Side Chains at an Antibody Interface with a Cupin

Our target was a cupin from Armatimonadota, or possibly one domain of it. The site lay mostly on loops and neighbouring strands, and the binder was an antibody Fv.

The target sequence: MDAKAYCWTDVEEDSPIALLTRRKIQGEQILLANVRLTEGCHVALHQHVSEQMAILVTGHVRWTIGADGDPAQYQLEMRGGEVLHLPSLIWHGVDALADTHFIDVLSPPGAMGVDSQKS

The starting binder: VH: EVQLVESGGGLVQPGGSLRLSCAASGFSLNNSQIHWVRQAPGKGLEWVAYIATDGGLTYYADSVKGRFTISADTSKNTAYLQMNSLRAEDTAVYYCARVGFGGPETGGPDYYWGQGTLVTVSS VL: DIQMTQSPSSLSASVGDRVTITCRASQSIDSLLAWYQQKPGKAPKLLIYSANKLQSGVPSRFSGSRSGTDFTLTISSLQPEDFATYYCQQEHRFPFTFGQGTKVEIK

Here is the predicted structure of the unmutated complex.
Amino acid sequence: MDAKAYCWTDVEEDSPIALLTRRKIQGEQILLANVRLTEGCHVALHQHVSEQMAILVTGHVRWTIGADGDPAQYQLEMRGGEVLHLPSLIWHGVDALADTHFIDVLSPPGAMGVDSQKS
Amino acid sequence: EVQLVESGGGLVQPGGSLRLSCAASGFSLNNSQIHWVRQAPGKGLEWVAYIATDGGLTYYADSVKGRFTISADTSKNTAYLQMNSLRAEDTAVYYCARVGFGGPETGGPDYYWGQGTLVTVSS
Amino acid sequence: DIQMTQSPSSLSASVGDRVTITCRASQSIDSLLAWYQQKPGKAPKLLIYSANKLQSGVPSRFSGSRSGTDFTLTISSLQPEDFATYYCQQEHRFPFTFGQGTKVEIK
Repeated sequence: MDAKAYCWTDVEEDSPIALLTRRKIQGEQILLANVRLTEGCHVALHQHVSEQMAILVTGHVRWTIGADGDPAQYQLEMRGGEVLHLPSLIWHGVDALADTHFIDVLSPPGAMGVDSQKS
Repeated sequence: EVQLVESGGGLVQPGGSLRLSCAASGFSLNNSQIHWVRQAPGKGLEWVAYIATDGGLTYYADSVKGRFTISADTSKNTAYLQMNSLRAEDTAVYYCARVGFGGPETGGPDYYWGQGTLVTVSS
Repeated sequence: DIQMTQSPSSLSASVGDRVTITCRASQSIDSLLAWYQQKPGKAPKLLIYSANKLQSGVPSRFSGSRSGTDFTLTISSLQPEDFATYYCQQEHRFPFTFGQGTKVEIK
């Protein structure tokens, strides 16, 4: 198990949903994803076991936090420079209100919410 | 089974109006993204409009902005395309499609298309 | 708007032939390109998403590739059910735009 350096442009890009591209680097305990959303991208409500740090590098989004139909559900807006901590299994979704660049950190590695959008 | 069924097409004079319906069954339009795509007879596909039902976001092709309005009534599980100030170049088969997103409620394929409804704009 | 220039507009081929269809985007769309197949009187059917990912239930003779803003759909060995019109569509930015279509006909 050696240290490995990456360049994002050498990492495979995929597009699990329209308006969204990502590149992933997976370690043993951490998944790092470089994600770009164009304006209007909608990631529907989902949950996952992995704890997530959503680092908003640039852009503008509106998060929906909480399960559908839950009276405690709420929304919050974020702009570049802000970070959202998503605990394990918290329901969340996001709308890109402008072109947006995230770096997402998930621990442990696992499926991201955008992967469930295709099934 | 998942289905999208378009209705409301027909013959209309230039300047007239029509409302197209896209009735969904087998999944909920809550948390859904619906597109309208049209195809003029013997021509290619043209994207027309989009709605994200749970975010309220709408987008339109330049050729229809200000004349067409996409909407959804989740209580009736139906999306709509209100078409005003119709022109001869709007003559096409109109498809509704659920493209690019699956929700927790559907469990099905991300891409469903209806069979289309014909709109003819002719004097 | 992002224009998708698709070529050729039509081609004739025999069963078993290798068929290649190309699309060029007028600006970067990353890998946000889909390929559709359409038969007369039917709605389009998704073949390829994310430039090179095969949709579930689509035969492996279909493949997609990307080089910069140039995208290619390849049918490695044409089958009788593959005679249809093919469209590319960019999904990078609204408005989503289609190529003009390529009709694949029996030789």

At the start, VL covered the target from Glu13 to Thr21 and reached Thr38 and Asp99, while VH met Gly40, His42, Arg62 and Gln117. I'll mark binder residues VH or VL, numbered sequentially along each chain; unmarked residues are the target's. Every structure and outcome here is a model's prediction, untested by experiment.

We began with VH F101Y/VL S31L. VH Phe101 lay against Ile17 and Gln117, and VL Ser31 hydrogen-bonded to Glu13 and Ser15. In this variant, predicted recognition of the target was better. The tyrosine kept the ring's contacts, while the leucine spread over Glu13, Asp14 and Ser15. Covering that loop may have been worth more than exposed hydrogen bonds, though either mutation could have contributed. This became the running best.

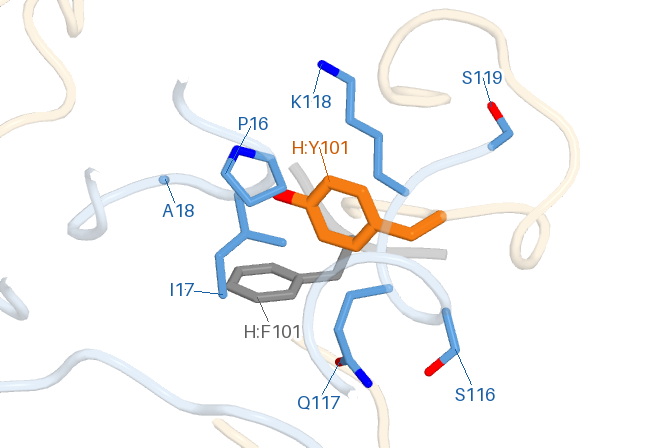
VH F101Y near Ile17 and Gln117, with the old side chain gray, the new one orange and target residues blue. Dashes in these pictures mark polar contacts in a single prediction; the description keeps to bonds found in a majority of the models.

Next came VH Y101F/VL F94N. VH Tyr101 touched Ile17 and Gln117, and VL Phe94 rested on Leu19 and Gly40. Basically, the pair pushed predicted binding sharply downward. The restored phenylalanine kept the same partners, but the asparagine only grazed the target. Losing a hydrophobic ring beside Leu19 was the likelier cost.

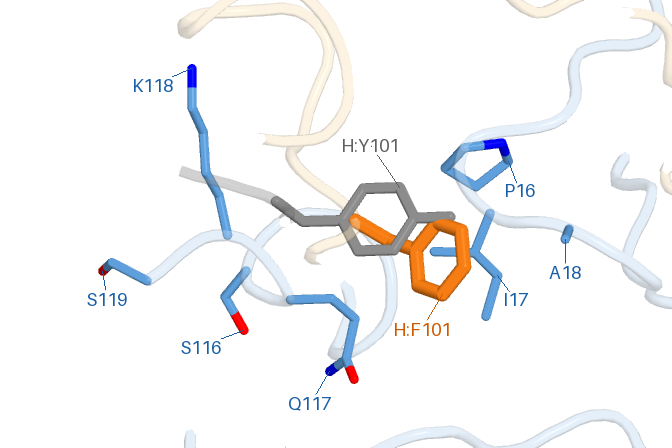
VH Y101F near Ile17 and Gln117.

Then we tried VH G55P/VL F96E. The backbone of VH Gly55 hydrogen-bonded to Arg62, and VL Phe96 sat against Ala18 and Leu19. The variant's predicted affinity sank far below the running best. No reliable pose emerged, so I can only offer chemistry: proline restricts a turn, and glutamate would put a charge against a nonpolar patch.

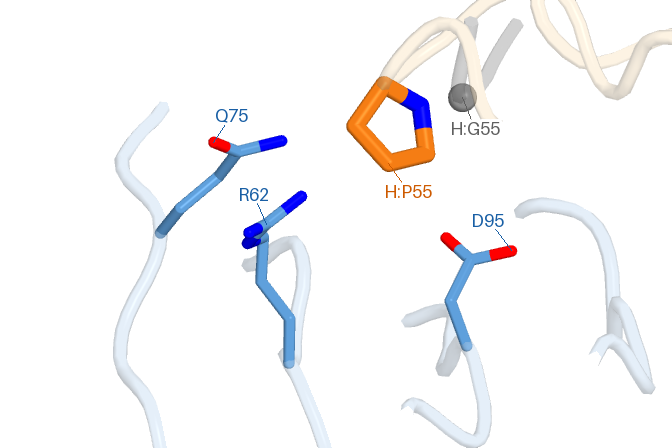
VH G55P near Arg62 and Asp95.

VH G100R/P104E took us into CDR-H3, where VH Gly100 had no lasting contact and VH Pro104 just brushed Asp115. According to the prediction, this made the binder better at holding the target. The arginine lay along Lys118 and hydrogen-bonded to the backbone of Lys118 and Ser119, while the glutamate found no steady partner. The backbones of VH Thr106 and VH Gly108 also engaged Lys118. The arginine plausibly helped secure the target's tail, though it was never tested alone. Both mutations joined the running best.

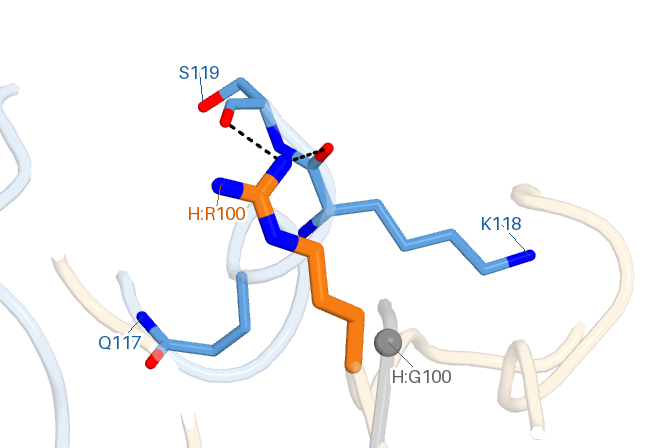
VH G100R beside Gln117, Lys118 and Ser119.

In the same loop, we tried VH G103Y/G107Q. VH Gly103 skimmed Pro16 and Asp115, and VH Gly107 skimmed Lys118. On a quick pass, the pair seemed to hurt predicted binding. The tyrosine reached Ser116 and Lys118, and the glutamine held nothing steadily. VH Thr106, VH Gly108 and VH Asp110 all let go of Lys118, so perhaps added bulk had reshaped the loop.

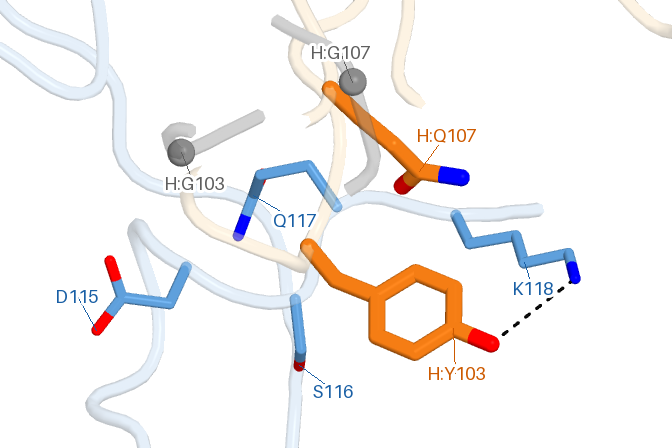
VH G103Y/G107Q near Asp115, Ser116 and Lys118.

Now consider VH D54E/VL L32F. VH Asp54 hydrogen-bonded to His42, and VL Leu32 nestled among Ser15, Ala18 and Thr21. With these mutations, the modelled binder appeared to bind much less tightly. Its placement was too uncertain to read contacts from. Both side chains had grown, and either might have crowded a close fit.

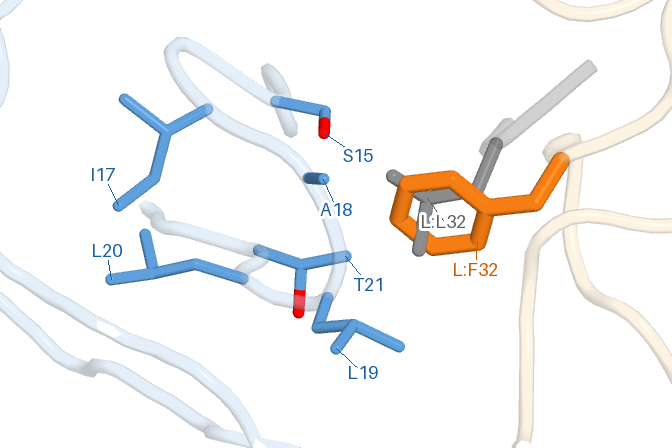
VL L32F among Ser15, Ala18 and Thr21.

VL L32H/K53Y replaced that same leucine, along with VL Lys53, which hardly reached Glu12. Predicted recognition of the target was much poorer. The tyrosine stayed peripheral, while the histidine hydrogen-bonded to Ser15, Thr21 and the Leu20 backbone. Several CDR-H3 contacts with Lys118 disappeared. So new hydrogen bonds did not guarantee a gain, and this spot may have suited an aliphatic side chain better than a ring.

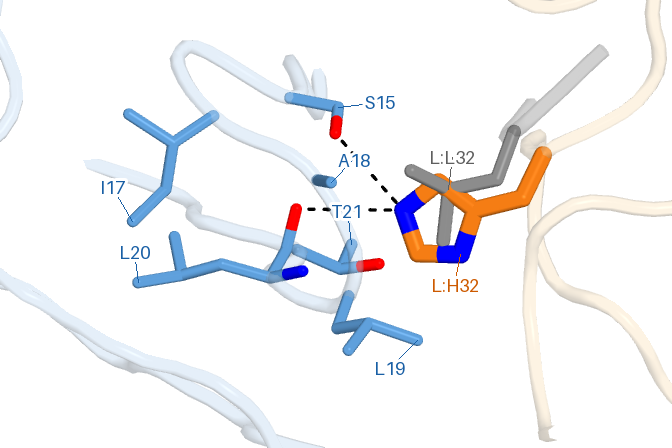
VL L32H near Ser15, Leu20 and Thr21.

We turned to VH Y59F/VL R93H. VH Tyr59 hydrogen-bonded to the Gly40 backbone, and VL Arg93 lay on Thr38 and formed a salt bridge with Asp99. The pair pushed computed binding steeply downward. The phenylalanine still covered Gly40 and the histidine still touched Thr38, but both polar links were gone. Packing alone apparently could not replace them, though I can't apportion the loss.

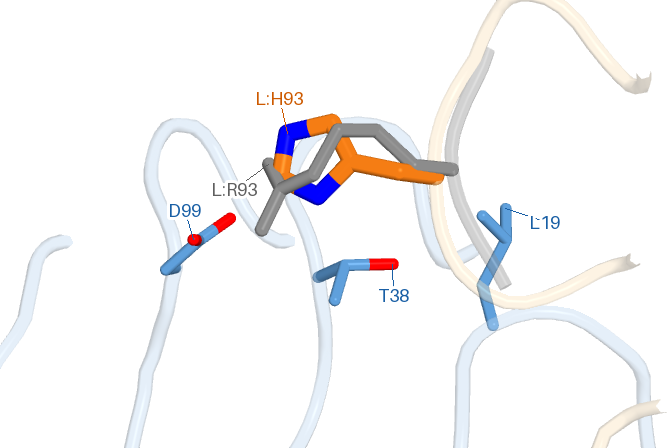
VL R93H near Thr38 and Asp99.

In VH G107N/VL F94W, we revisited the glycine at the edge of Lys118 and the ring on Leu19 and Gly40. The variant's predicted affinity stayed about level with the running best, which we kept. The tryptophan preserved the packing and added a hydrogen bond to the Gly40 backbone. The asparagine had no stable partner, and binder backbone bonds to Arg62 and Lys118 were lost. Gains and losses may have cancelled, but a large aromatic seemed acceptable at VL 94.

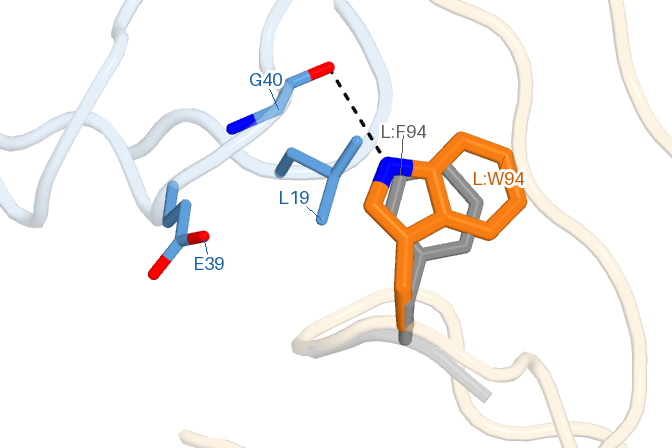
VL F94W beside Leu19, Glu39 and Gly40.

Next was VL D30A/S50L. VL Asp30 touched Thr21 and sat near the like-charged Glu13, while VL Ser50 hydrogen-bonded to the Ser15 backbone. According to the prediction, the binder became far worse at holding the target. The alanine scarcely reached either neighbour, and the leucine met Ser15 without a hydrogen bond. Any relief from charge repulsion was presumably outweighed by the lost contacts or the leucine's bulk.

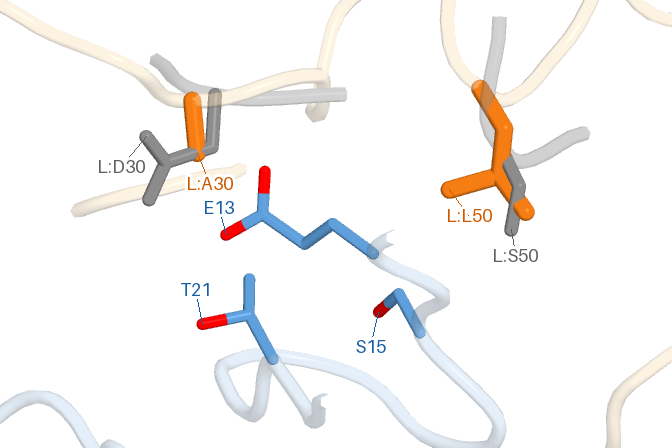
VL D30A/S50L near Glu13, Ser15 and Thr21.

VH A52M/D54G changed residues that both leaned on His42, the aspartate also hydrogen-bonding to it. At a glance, the pair seemed to hurt predicted binding badly. The methionine still touched His42, but the glycine lost hold of it. The missing hydrogen bond was a plausible cause, as was crowding by methionine.

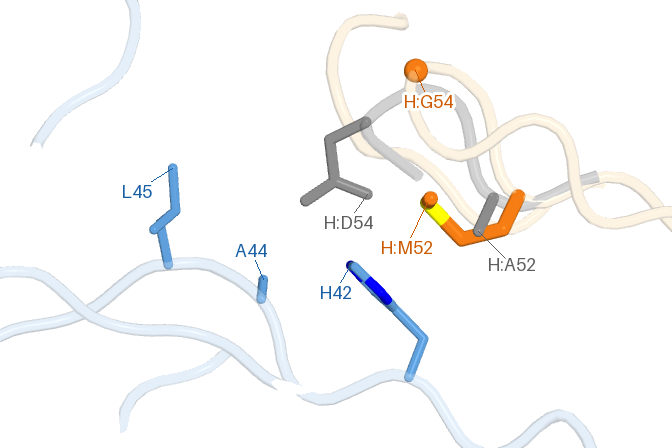
VH A52M/D54G near His42, Ala44 and Leu45.

Then came VH R100Y/VL L31S. VH Arg100 held the backbone of Lys118 and Ser119, and VL Leu31 covered Glu13 through Ser15. With these mutations, the modelled binder appeared to bind less tightly. The tyrosine lay against Gln117 and Lys118 without the arginine's hydrogen bonds, and the serine regained its bonds to Glu13 and Ser15. That was consistent with arginine, leucine or both having helped earlier.

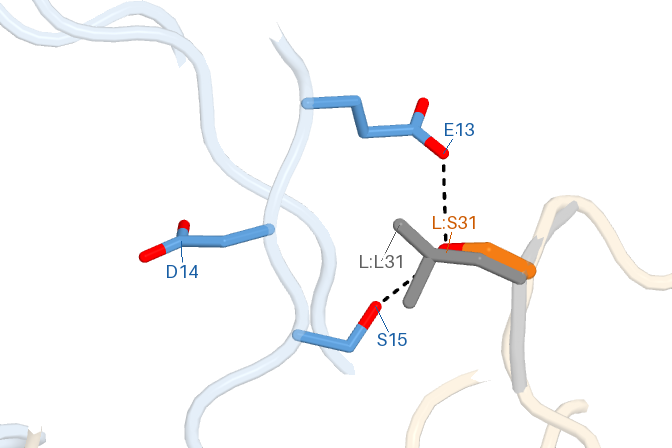
VL L31S beside Glu13, Asp14 and Ser15.

In VH E105D/VL L32F, the original VH Glu105 sat near the similarly charged Asp115, and VL Leu32 touched Ser15, Ala18 and Thr21. Predicted recognition was far poorer, and no trustworthy pose emerged. VL Phe32 had now accompanied that result with different partner mutations, making its bulk the likelier culprit.

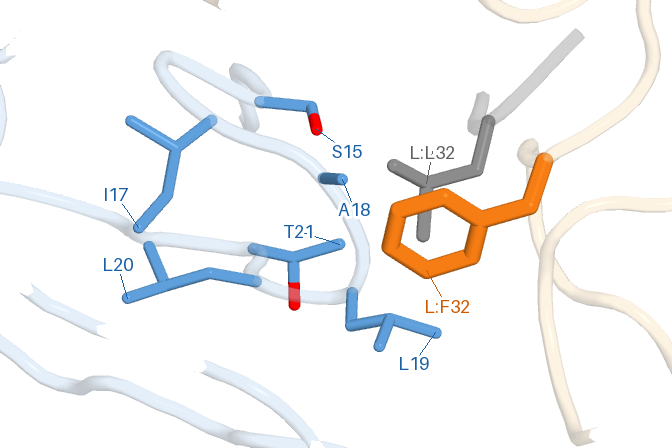
VL L32F near Ser15, Ala18 and Thr21.

We also tried VH Y50F/G103A. VH Tyr50 lightly touched Gly40 and His42, and VH Gly103 skimmed Pro16 and Asp115. Basically, this pushed predicted binding downward. The phenylalanine made no lasting contact, the alanine grazed Asp115 and Lys118, and VL Ser50 lost its bond to Ser15. These small shifts don't explain much, though the loop may have preferred glycine's flexibility.

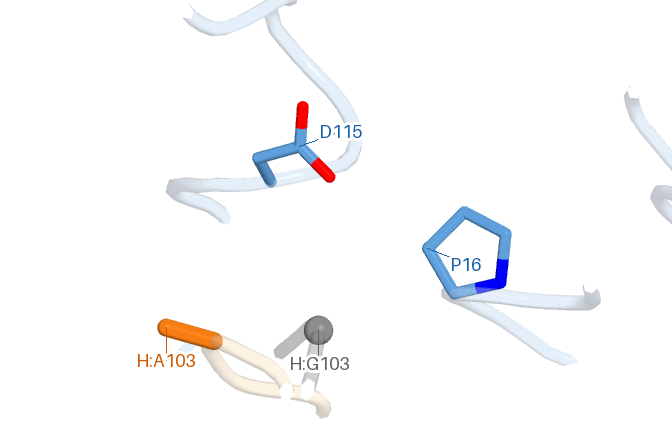
VH G103A near Pro16 and Asp115.

VH Y59S/VL H92S removed the tyrosine bonded to Gly40 and a histidine whose backbone hydrogen-bonded to Thr38. The variant's predicted affinity fell below the running best. VL Ser92 kept the backbone bond, but VH Ser59 no longer held the target, and VH Gly55 lost its bond to Arg62. As with phenylalanine at VH 59, the missing link to Gly40 may have mattered.

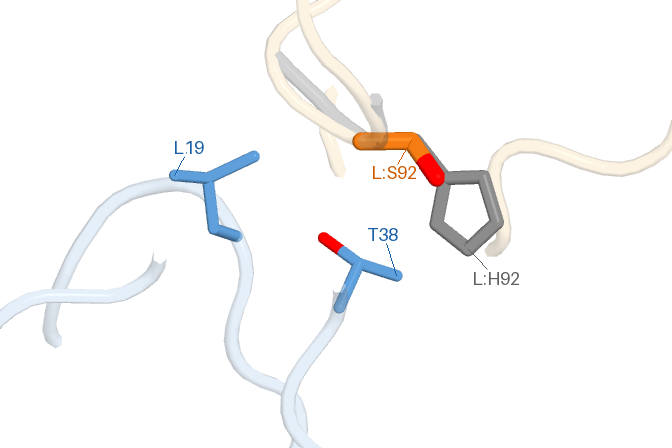
VL H92S near Leu19 and Thr38.

The best design overall therefore carried VH G100R/F101Y/P104E and VL S31L. It was predicted to bind far better than the start, with moderate confidence in the interface.

Its sequence: VH: EVQLVESGGGLVQPGGSLRLSCAASGFSLNNSQIHWVRQAPGKGLEWVAYIATDGGLTYYADSVKGRFTISADTSKNTAYLQMNSLRAEDTAVYYCARVRYGGEETGGPDYYWGQGTLVTVSS VL: DIQMTQSPSSLSASVGDRVTITCRASQSIDLLLAWYQQKPGKAPKLLIYSANKLQSGVPSRFSGSRSGTDFTLTISSLQPEDFATYYCQQEHRFPFTFGQGTKVEIK

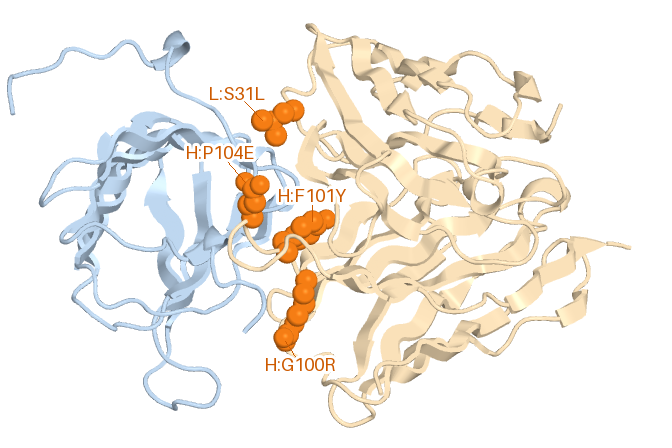
The final complex, with the target pale blue, the binder pale orange and side chains that differ from the start as orange spheres.

So what did this target want? Because mutations came in pairs, each preference is an inference. The predictions favored nonpolar cover from Glu13 to Thr21: leucines at VL 31 and VL 32, phenylalanine or tryptophan at VL 94, phenylalanine at VL 96, and an aromatic at VH 101. They favored arginine at VH 100 for the backbone of the target's tail, with glycine retained at VH 103.

Around that core, they favored specific polar partners: VH Asp54 for His42, VH Tyr59 for Gly40, VL Ser50 for Ser15 and VL Arg93 for Asp99. They argued against rings at VL 32, small polar or charged replacements for the aromatics on Leu19, proline at VH 55, and giving up those polar partners for packing alone.